How does a binder grip a stretch of β-strands where acidic side chains lie among small, polar and hydrophobic ones? A carboxylate is costly to take out of water unless it finds a polar partner, while the nonpolar surface beside it calls for a close fit. That is the problem a nanobody faces at this site on the Tol-pal system-associated acyl-CoA thioesterase of Alphaproteobacteria.

Target sequence: MLHRFECRVYYDEVDFGGIVYYANYLKYIERARTEYVRDLGVDQTVLKDQGLVFAVKKLDADYLRPAKFDDVIRVETGLSAVTGARFFMEQNIWRKDEHLFACAVTIVCLTDLGKPARIPAEIRRKLQKNCA

Starting nanobody: QVQLVETGGGLVQAGGSLRLSCAASGSTFRIYTMGWFRQAPGKEREFVATITASGWFTYYADSVKGRFTISRDNGKNMVYLQMHSLKPEDTAIYYCAASESFRGTDISDVNYWGQGTQVTVSS

Predicted complex (target, then binder):
């Protein structure tokens, strides 16, 4: 299922030239991923109580057009694959019909010691149910 | 290795429609962004359309937006390009492409090419 998350670009997110500083795009897609997994019924605080966390392993990003102060942007998120320890997402940012940013994201499940861990079965089923 | 075979090219009148198909065989089709590029006589090969591995997202060259639709069937290892409202400037050899890049819209991103199929649009 393709998830939509909308937010506004605020003044503290732009540089002197009035465009969004490149690193802030990663925050927008992170917020979108947070809401996506919440909407699936995945409580990350419960995951943390089990000694597990989701972390970004890899990003493949294209910066296509700048977002600007006061823009309303839409993040679209789709889950493309799920394995025992990882899941993969495709995320795009739009301003109306204008494509601003594209990113493929690899998420890994880790222990509190930073080692790879299996995604708990209940969570993996929720992810798989919504996978392409 | 991925092998790509295009079919469906031919001669069509301006304003007409044509559907190209690409059959993929070999390695894991599902991990690639698939797409179509084209090359007119005397011109460089150019991006036409791509579709991500999952099929969630499609990308189009501005010159074909609204007229062409890319799709994929991961169960059959097929990629399609449905072309409507064809123009003489759409005349080209159309190449199926497979890319490890997420968008796959740059010619340098393409890992595997098909042999191409000719599309000719008469005025």
């Amino acid at each position: 299922m393709l998830h939509r998350f909308e937010c506004r670009v605020y003044y503290d997110e732009v540089d002197f030239g009035g465009i969004v500083y490149y690193a802030n795009y990663l925050k927008y897609i992170e917020r979108a991923r947070t809401e996506y997994v919440r909407d699936l019924g995945v409580d990350q605080t419960v995951l943390k109580d089990q000694g597990l966390v989701f972390a970004v392993k890899k990003l493949d990003a294209d910066y296509l057009r700048p977002a600007k102060f006061d823009d309303v942007i839409r993040v679209e998120t789709g889950l493309s694959a799920v394995t025992g320890a990882r899941f993969f997402m495709e995320q795009n940012i739009w301003r109306k019909d204008e494509h601003l940013f594209a990113c493929a994201v690899t998420i890994v499940c880790l222990t509190d010691l930073g080692k790879p861990a299996r995604i708990p079965a209940e969570i993996r089923r929720k992810l798989q149910k919504n996978c392409a | 290795q991925v092998q790509l075979v295009e079919t469906g090219g031919g001669l069509v009148q301006a304003g007409g429609s044509l559907r190209l198909s690409c059959a993929a065989s070999g390695s894991t089709f599902r991990i690639y962004t698939m797409g179509w590029f084209r090359q007119a006589p005397g011109k460089e090969r150019e991006f036409v359309a791509t579709i991500t591995a999952s099929g969630w997202f499609t990308y189009y060259a501005d010159s074909v937006k609204g007229r062409f639709t890319i799709s994929r069937d991961n169960g059959k290892n097929m990629v399609y390009l449905q072309m409507h409202s064809l123009k003489p400037e759409d005349t080209a050899i159309y190449y199926c492409a497979a890319s490890e890049s997420f968008r796959g819209t740059d010619i340098s991103d393409v890992n595997y090419w098909g042999q191409g199929t000719q599309v000719t649009v008469s005025s």

All structures and binding outcomes here are computed, and none has been measured. Each round makes one swap in the nanobody's parent sequence, meaning the best design so far, and is judged against it.

Q: What happens when CDR2 takes the swap Ser54 to Gly?

A: Predicted affinity increases, and Gly54 enters the parent sequence. The serine rests against target Ser80 and hydrogen-bonds to target Glu90. Glycine bonds to Glu90 through its backbone, and binder Trp56 replaces binder Thr52 in packing against that glutamate. Losing the side chain may let the loop settle closer.

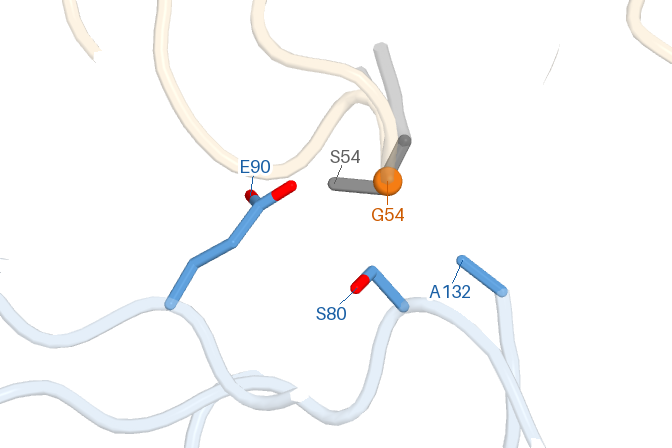
Ser54 to Gly near target Ser80, Glu90 and Ala132, with the old side chain gray, the new residue orange and target residues blue. In every panel, a dashed line is a polar contact in that particular model; some don't hold up in repeat predictions, and the text doesn't count them.

Q: How does Gly54 to Tyr fare at the same position?

A: It is strongly disfavored by the calculation, so glycine stays. Where the parent has a backbone bond to target Glu90, this variant yields no reliable bound structure. There are no new contacts to inspect, but a bulky ring plausibly lacks room here.

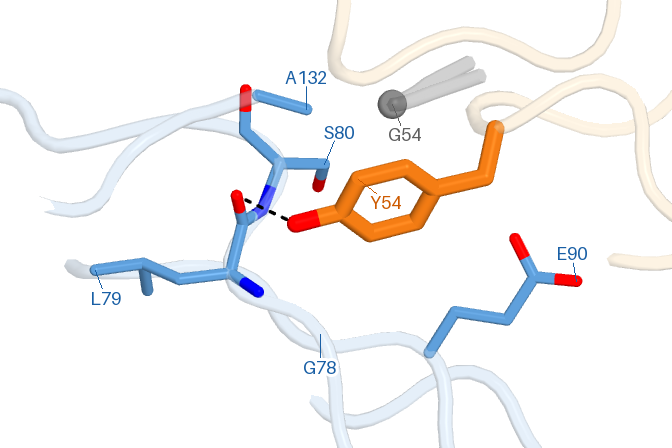
Gly54 to Tyr, with target Gly78, Leu79, Ser80, Glu90 and Ala132.

Q: What does Tyr59 to Ile do, further along CDR2?

A: Predicted binding is about the same, and the swap is not kept. Tyrosine hydrogen-bonds to target Asn92 and lies against target His99, whereas isoleucine finds no lasting partner. Those tyrosine contacts apparently contribute little.

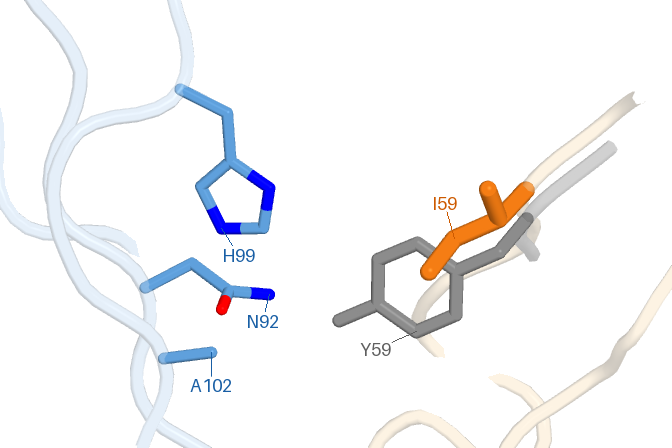
Tyr59 to Ile, with target Asn92, His99 and Ala102.

Q: In CDR3, what follows from Arg103 to Thr?

A: The swap is predicted to impair binding and is dropped. Arginine forms a salt bridge with target Asp62 and packs along target Asp62, Leu64 and Ala102. Threonine offers only a hydrogen bond to Asp62, probably a poor substitute for arginine's charge and reach.

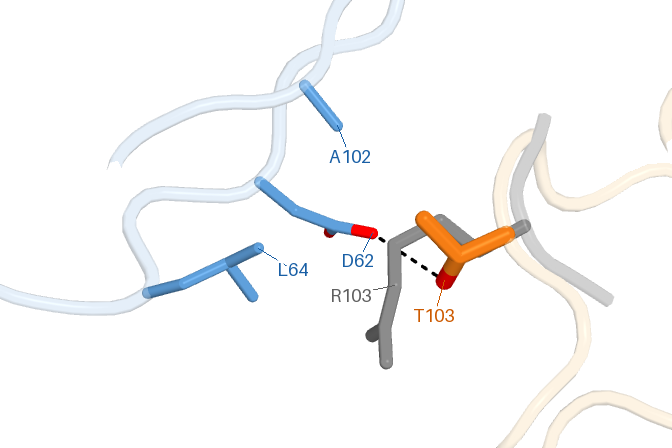
Arg103 to Thr, with target Asp62, Leu64 and Ala102.

Q: What about Ser101 to Thr in the same loop?

A: The calculation is essentially indifferent, and serine remains. Either residue only grazes target Asp60, so the added methyl group seems to have little to act on.

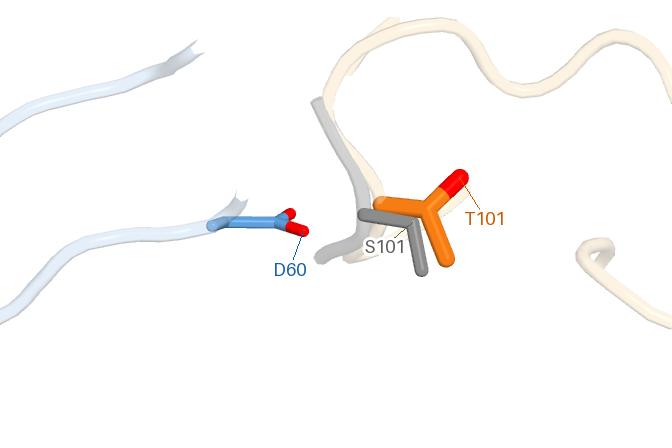
Ser101 to Thr beside target Asp60.

Q: Back in CDR2, how does Phe57 to His turn out?

A: Predicted affinity decreases, leaving the parent sequence as it is. Phenylalanine sits against target Leu2, Glu76, Glu90 and Asn92, while the smaller, more polar histidine touches target His99 instead. Binder Trp56 loses its contact with target Met1 and its hydrogen bond to the target's Leu79 backbone, and binder Tyr59 loses its bond to Asn92. New packing by binder Ile31, Thr52 and Phe102, on target Phe88, Glu90 and Asp60 respectively, apparently fails to compensate.

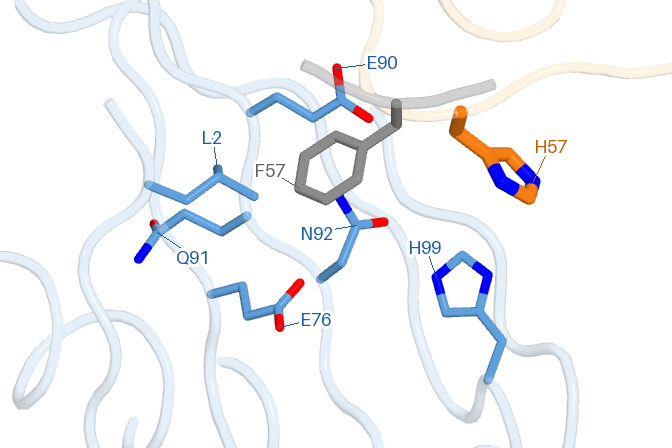
Phe57 to His, with target Leu2, Glu76, Glu90, Asn92 and His99.

Q: And Phe57 to Tyr?

A: In this parent it is computed to be unfavorable, and it is set aside. Tyrosine hydrogen-bonds to target Glu76 and packs against target Asn92 and Trp94, giving up target Leu2 and Glu90. Binder Ile31 again meets target Phe88, but binder Trp56 and Tyr59 suffer the same losses as with histidine. Here the losses seem to outweigh the gains.

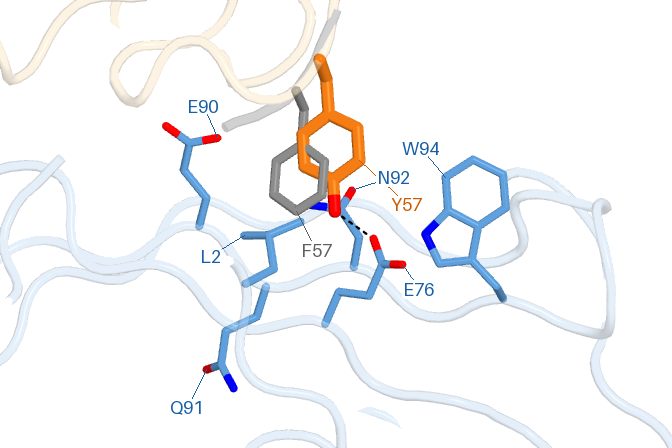
Phe57 to Tyr, with target Leu2, Glu76, Glu90, Asn92 and Trp94.

Q: What is the effect of Ser101 to Ala in CDR3?

A: Predicted affinity hardly moves, so serine is retained. Alanine brushes target Asp60 as lightly as serine does, suggesting that the hydroxyl does little at the interface.

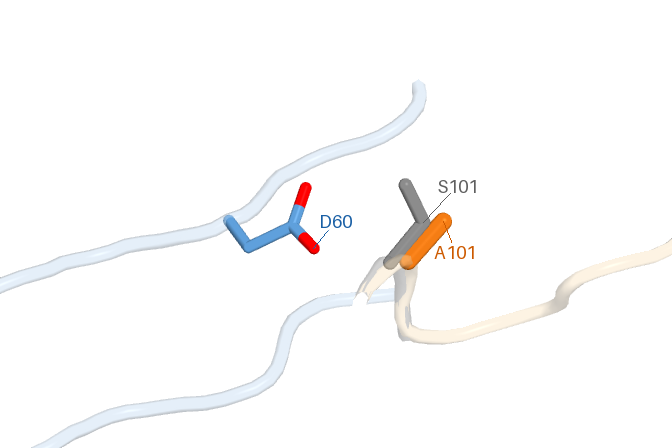
Ser101 to Ala beside target Asp60.

Q: How does the design respond to Thr52 to Asn in CDR2?

A: This swap is expected to hurt badly and is discarded. Threonine hydrogen-bonds to target Glu90, but with asparagine the nanobody cannot be placed on the target with confidence. Asparagine can also donate hydrogen bonds, so threonine's particular shape may matter, though no new contacts are available to confirm this.

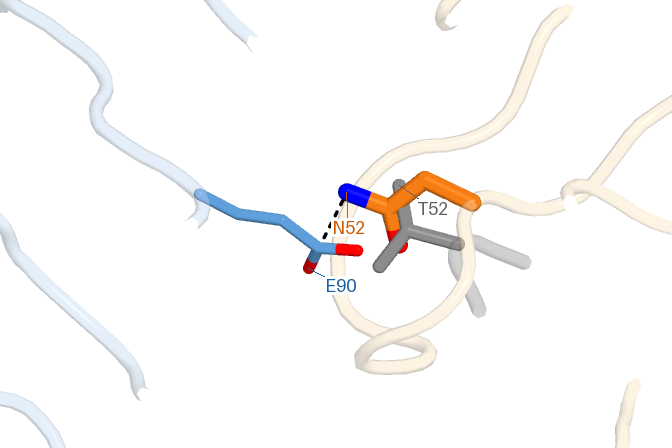
Thr52 to Asn beside target Glu90.

Q: What comes of Gly55 to Ala, also in CDR2?

A: It is computed to be roughly neutral and is not carried forward. Both residues make only glancing contact with target Glu90, and the loop appears to tolerate a methyl group here.

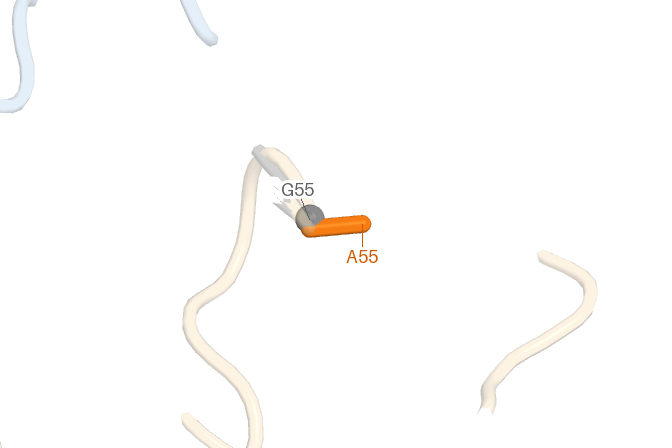
Gly55 to Ala, with no target residue near enough to be drawn.

Q: Returning to CDR3, what does Arg103 to Gly do?

A: Predicted affinity decreases sharply, and arginine stays. The salt bridge to target Asp62 and the surrounding packing vanish, and binder Phe102 also loses its backbone hydrogen bond to target Asp60. Glycine's flexibility may spread the damage to its neighbor.

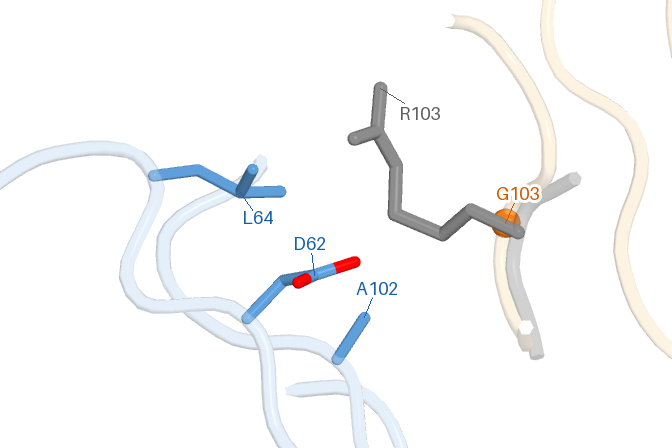
Arg103 to Gly, with target Asp62, Leu64 and Ala102.

Q: How does Arg103 to Pro compare with the parent sequence?

A: The calculation heavily disfavors it, and it too is dropped. Of arginine's contacts, proline keeps only packing against target Asp62. Across these variants, a polar link to Asp62 seems to matter: the salt bridge fares best, threonine's hydrogen bond comes next, and having neither is worst.

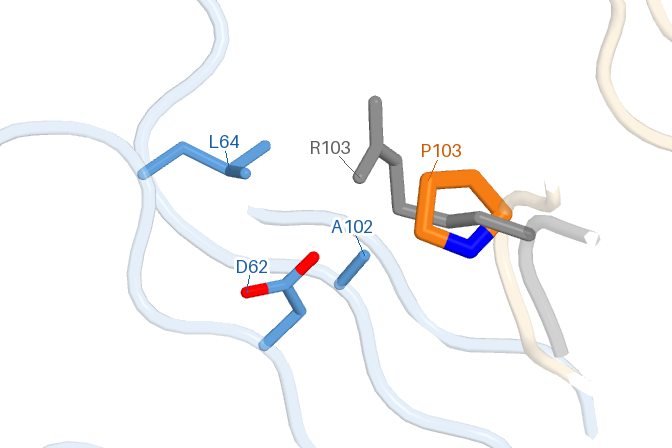
Arg103 to Pro, with target Asp62, Leu64 and Ala102.

Q: Next door in CDR3, what happens with Phe102 to Thr?

A: It is predicted to improve binding, and Thr102 joins the parent sequence. Phenylalanine lies against target Glu90, Ala102, Cys103 and Ala104. Threonine preserves the backbone hydrogen bond to target Asp60 and packs against target Asp60, Asp62, Ala102 and Cys103. A small, polar, β-branched residue may suit these acidic strands better than a large hydrophobic ring.

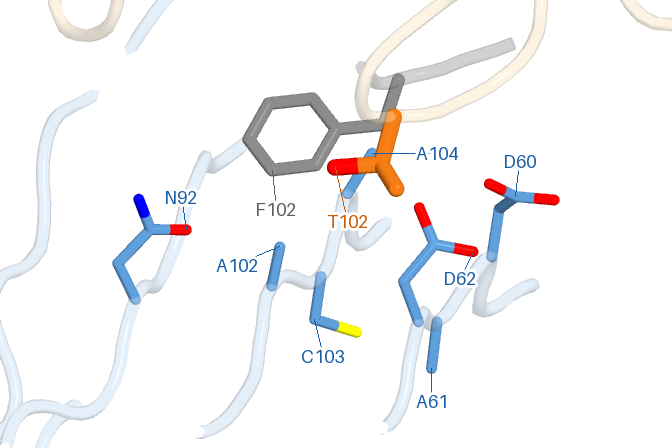
Phe102 to Thr, with target Asp60, Asp62, Ala102, Cys103 and Ala104.

Q: What does Ser101 to Lys do in this CDR3?

A: Expected binding stays about level, and the swap is not adopted. Lysine turns serine's faint contact with target Asp60 into a salt bridge. The cost of desolvating and ordering a long side chain may cancel the attraction.

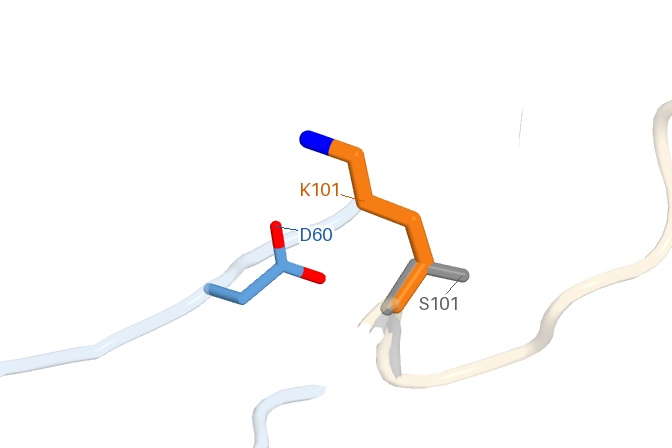
Ser101 to Lys beside target Asp60.

Q: How does the CDR2 swap Phe57 to Tyr fare in the current parent sequence?

A: This time it is favored by the calculation, and it is kept. As before, tyrosine trades target Leu2 and Glu90 for a hydrogen bond to target Glu76 and contact with target Trp94, while staying against target Asn92. The changes at binder Ile31, Trp56 and Tyr59 also recur. Now, however, binder Glu100 gains a salt bridge to target Lys58, and binder Thr102 gains a hydrogen bond to the target's Cys103 backbone. The two parents differ only at position 102, so threonine there may allow a fit in which both loops engage.

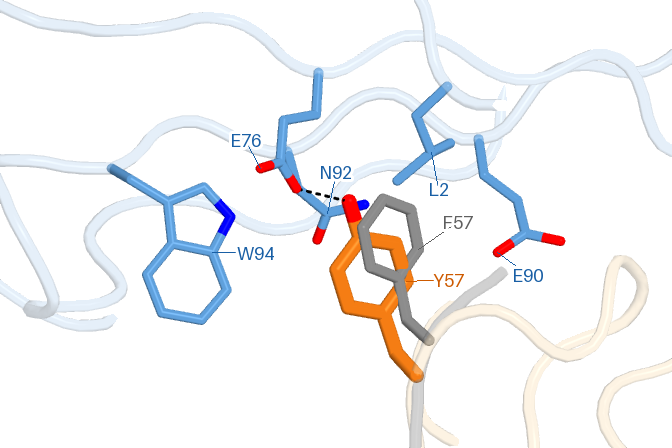
Phe57 to Tyr, shown with target Leu2, Glu76, Glu90, Asn92 and Trp94.

The best design overall combines Ser54 to Gly, Phe102 to Thr and Phe57 to Tyr. Its predicted binding is far better than the starting nanobody's, and its interface is modelled with confidence.

Final nanobody: QVQLVETGGGLVQAGGSLRLSCAASGSTFRIYTMGWFRQAPGKEREFVATITAGGWYTYYADSVKGRFTISRDNGKNMVYLQMHSLKPEDTAIYYCAASESTRGTDISDVNYWGQGTQVTVSS

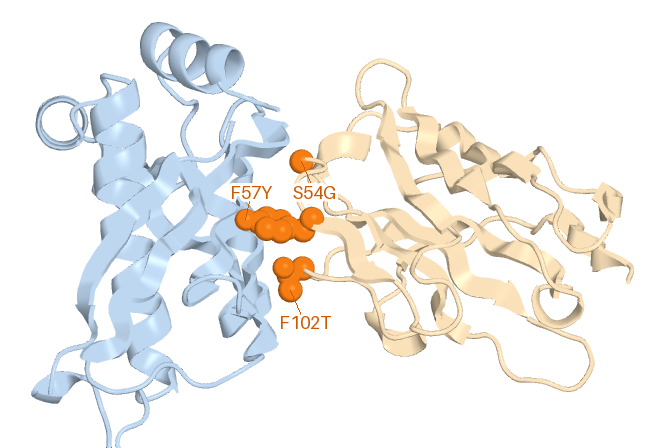
The whole final complex, with the target pale blue, the binder pale orange and side chains that differ from the start as orange spheres.

For this target, the predictions favor a compact CDR2 that meets target Glu90 with hydrogen bonds from binder Thr52 and the backbone of binder Ala53 and Gly54. Beside them, binder Trp56 spreads its ring over target Leu2 and the stretch from Gly78 to Ser80, while in CDR1 binder Ile31 touches target Phe88 and binder Arg30 bonds to the target's Ala132 backbone, though no swap tests these last three binder residues. In CDR3, the predictions favor threonine at 102 against the target's strands and arginine at 103 to pair with target Asp62. Binder position 57 does best with tyrosine when Thr102 is present, but with phenylalanine alongside Phe102.

The swaps tried at binder positions 55, 59 and 101 make little computed difference, even when they add a salt bridge. The choices to avoid, because they are expected to hurt, are a bulky residue at 54, asparagine at 52, histidine at 57 and a short, uncharged residue at 103.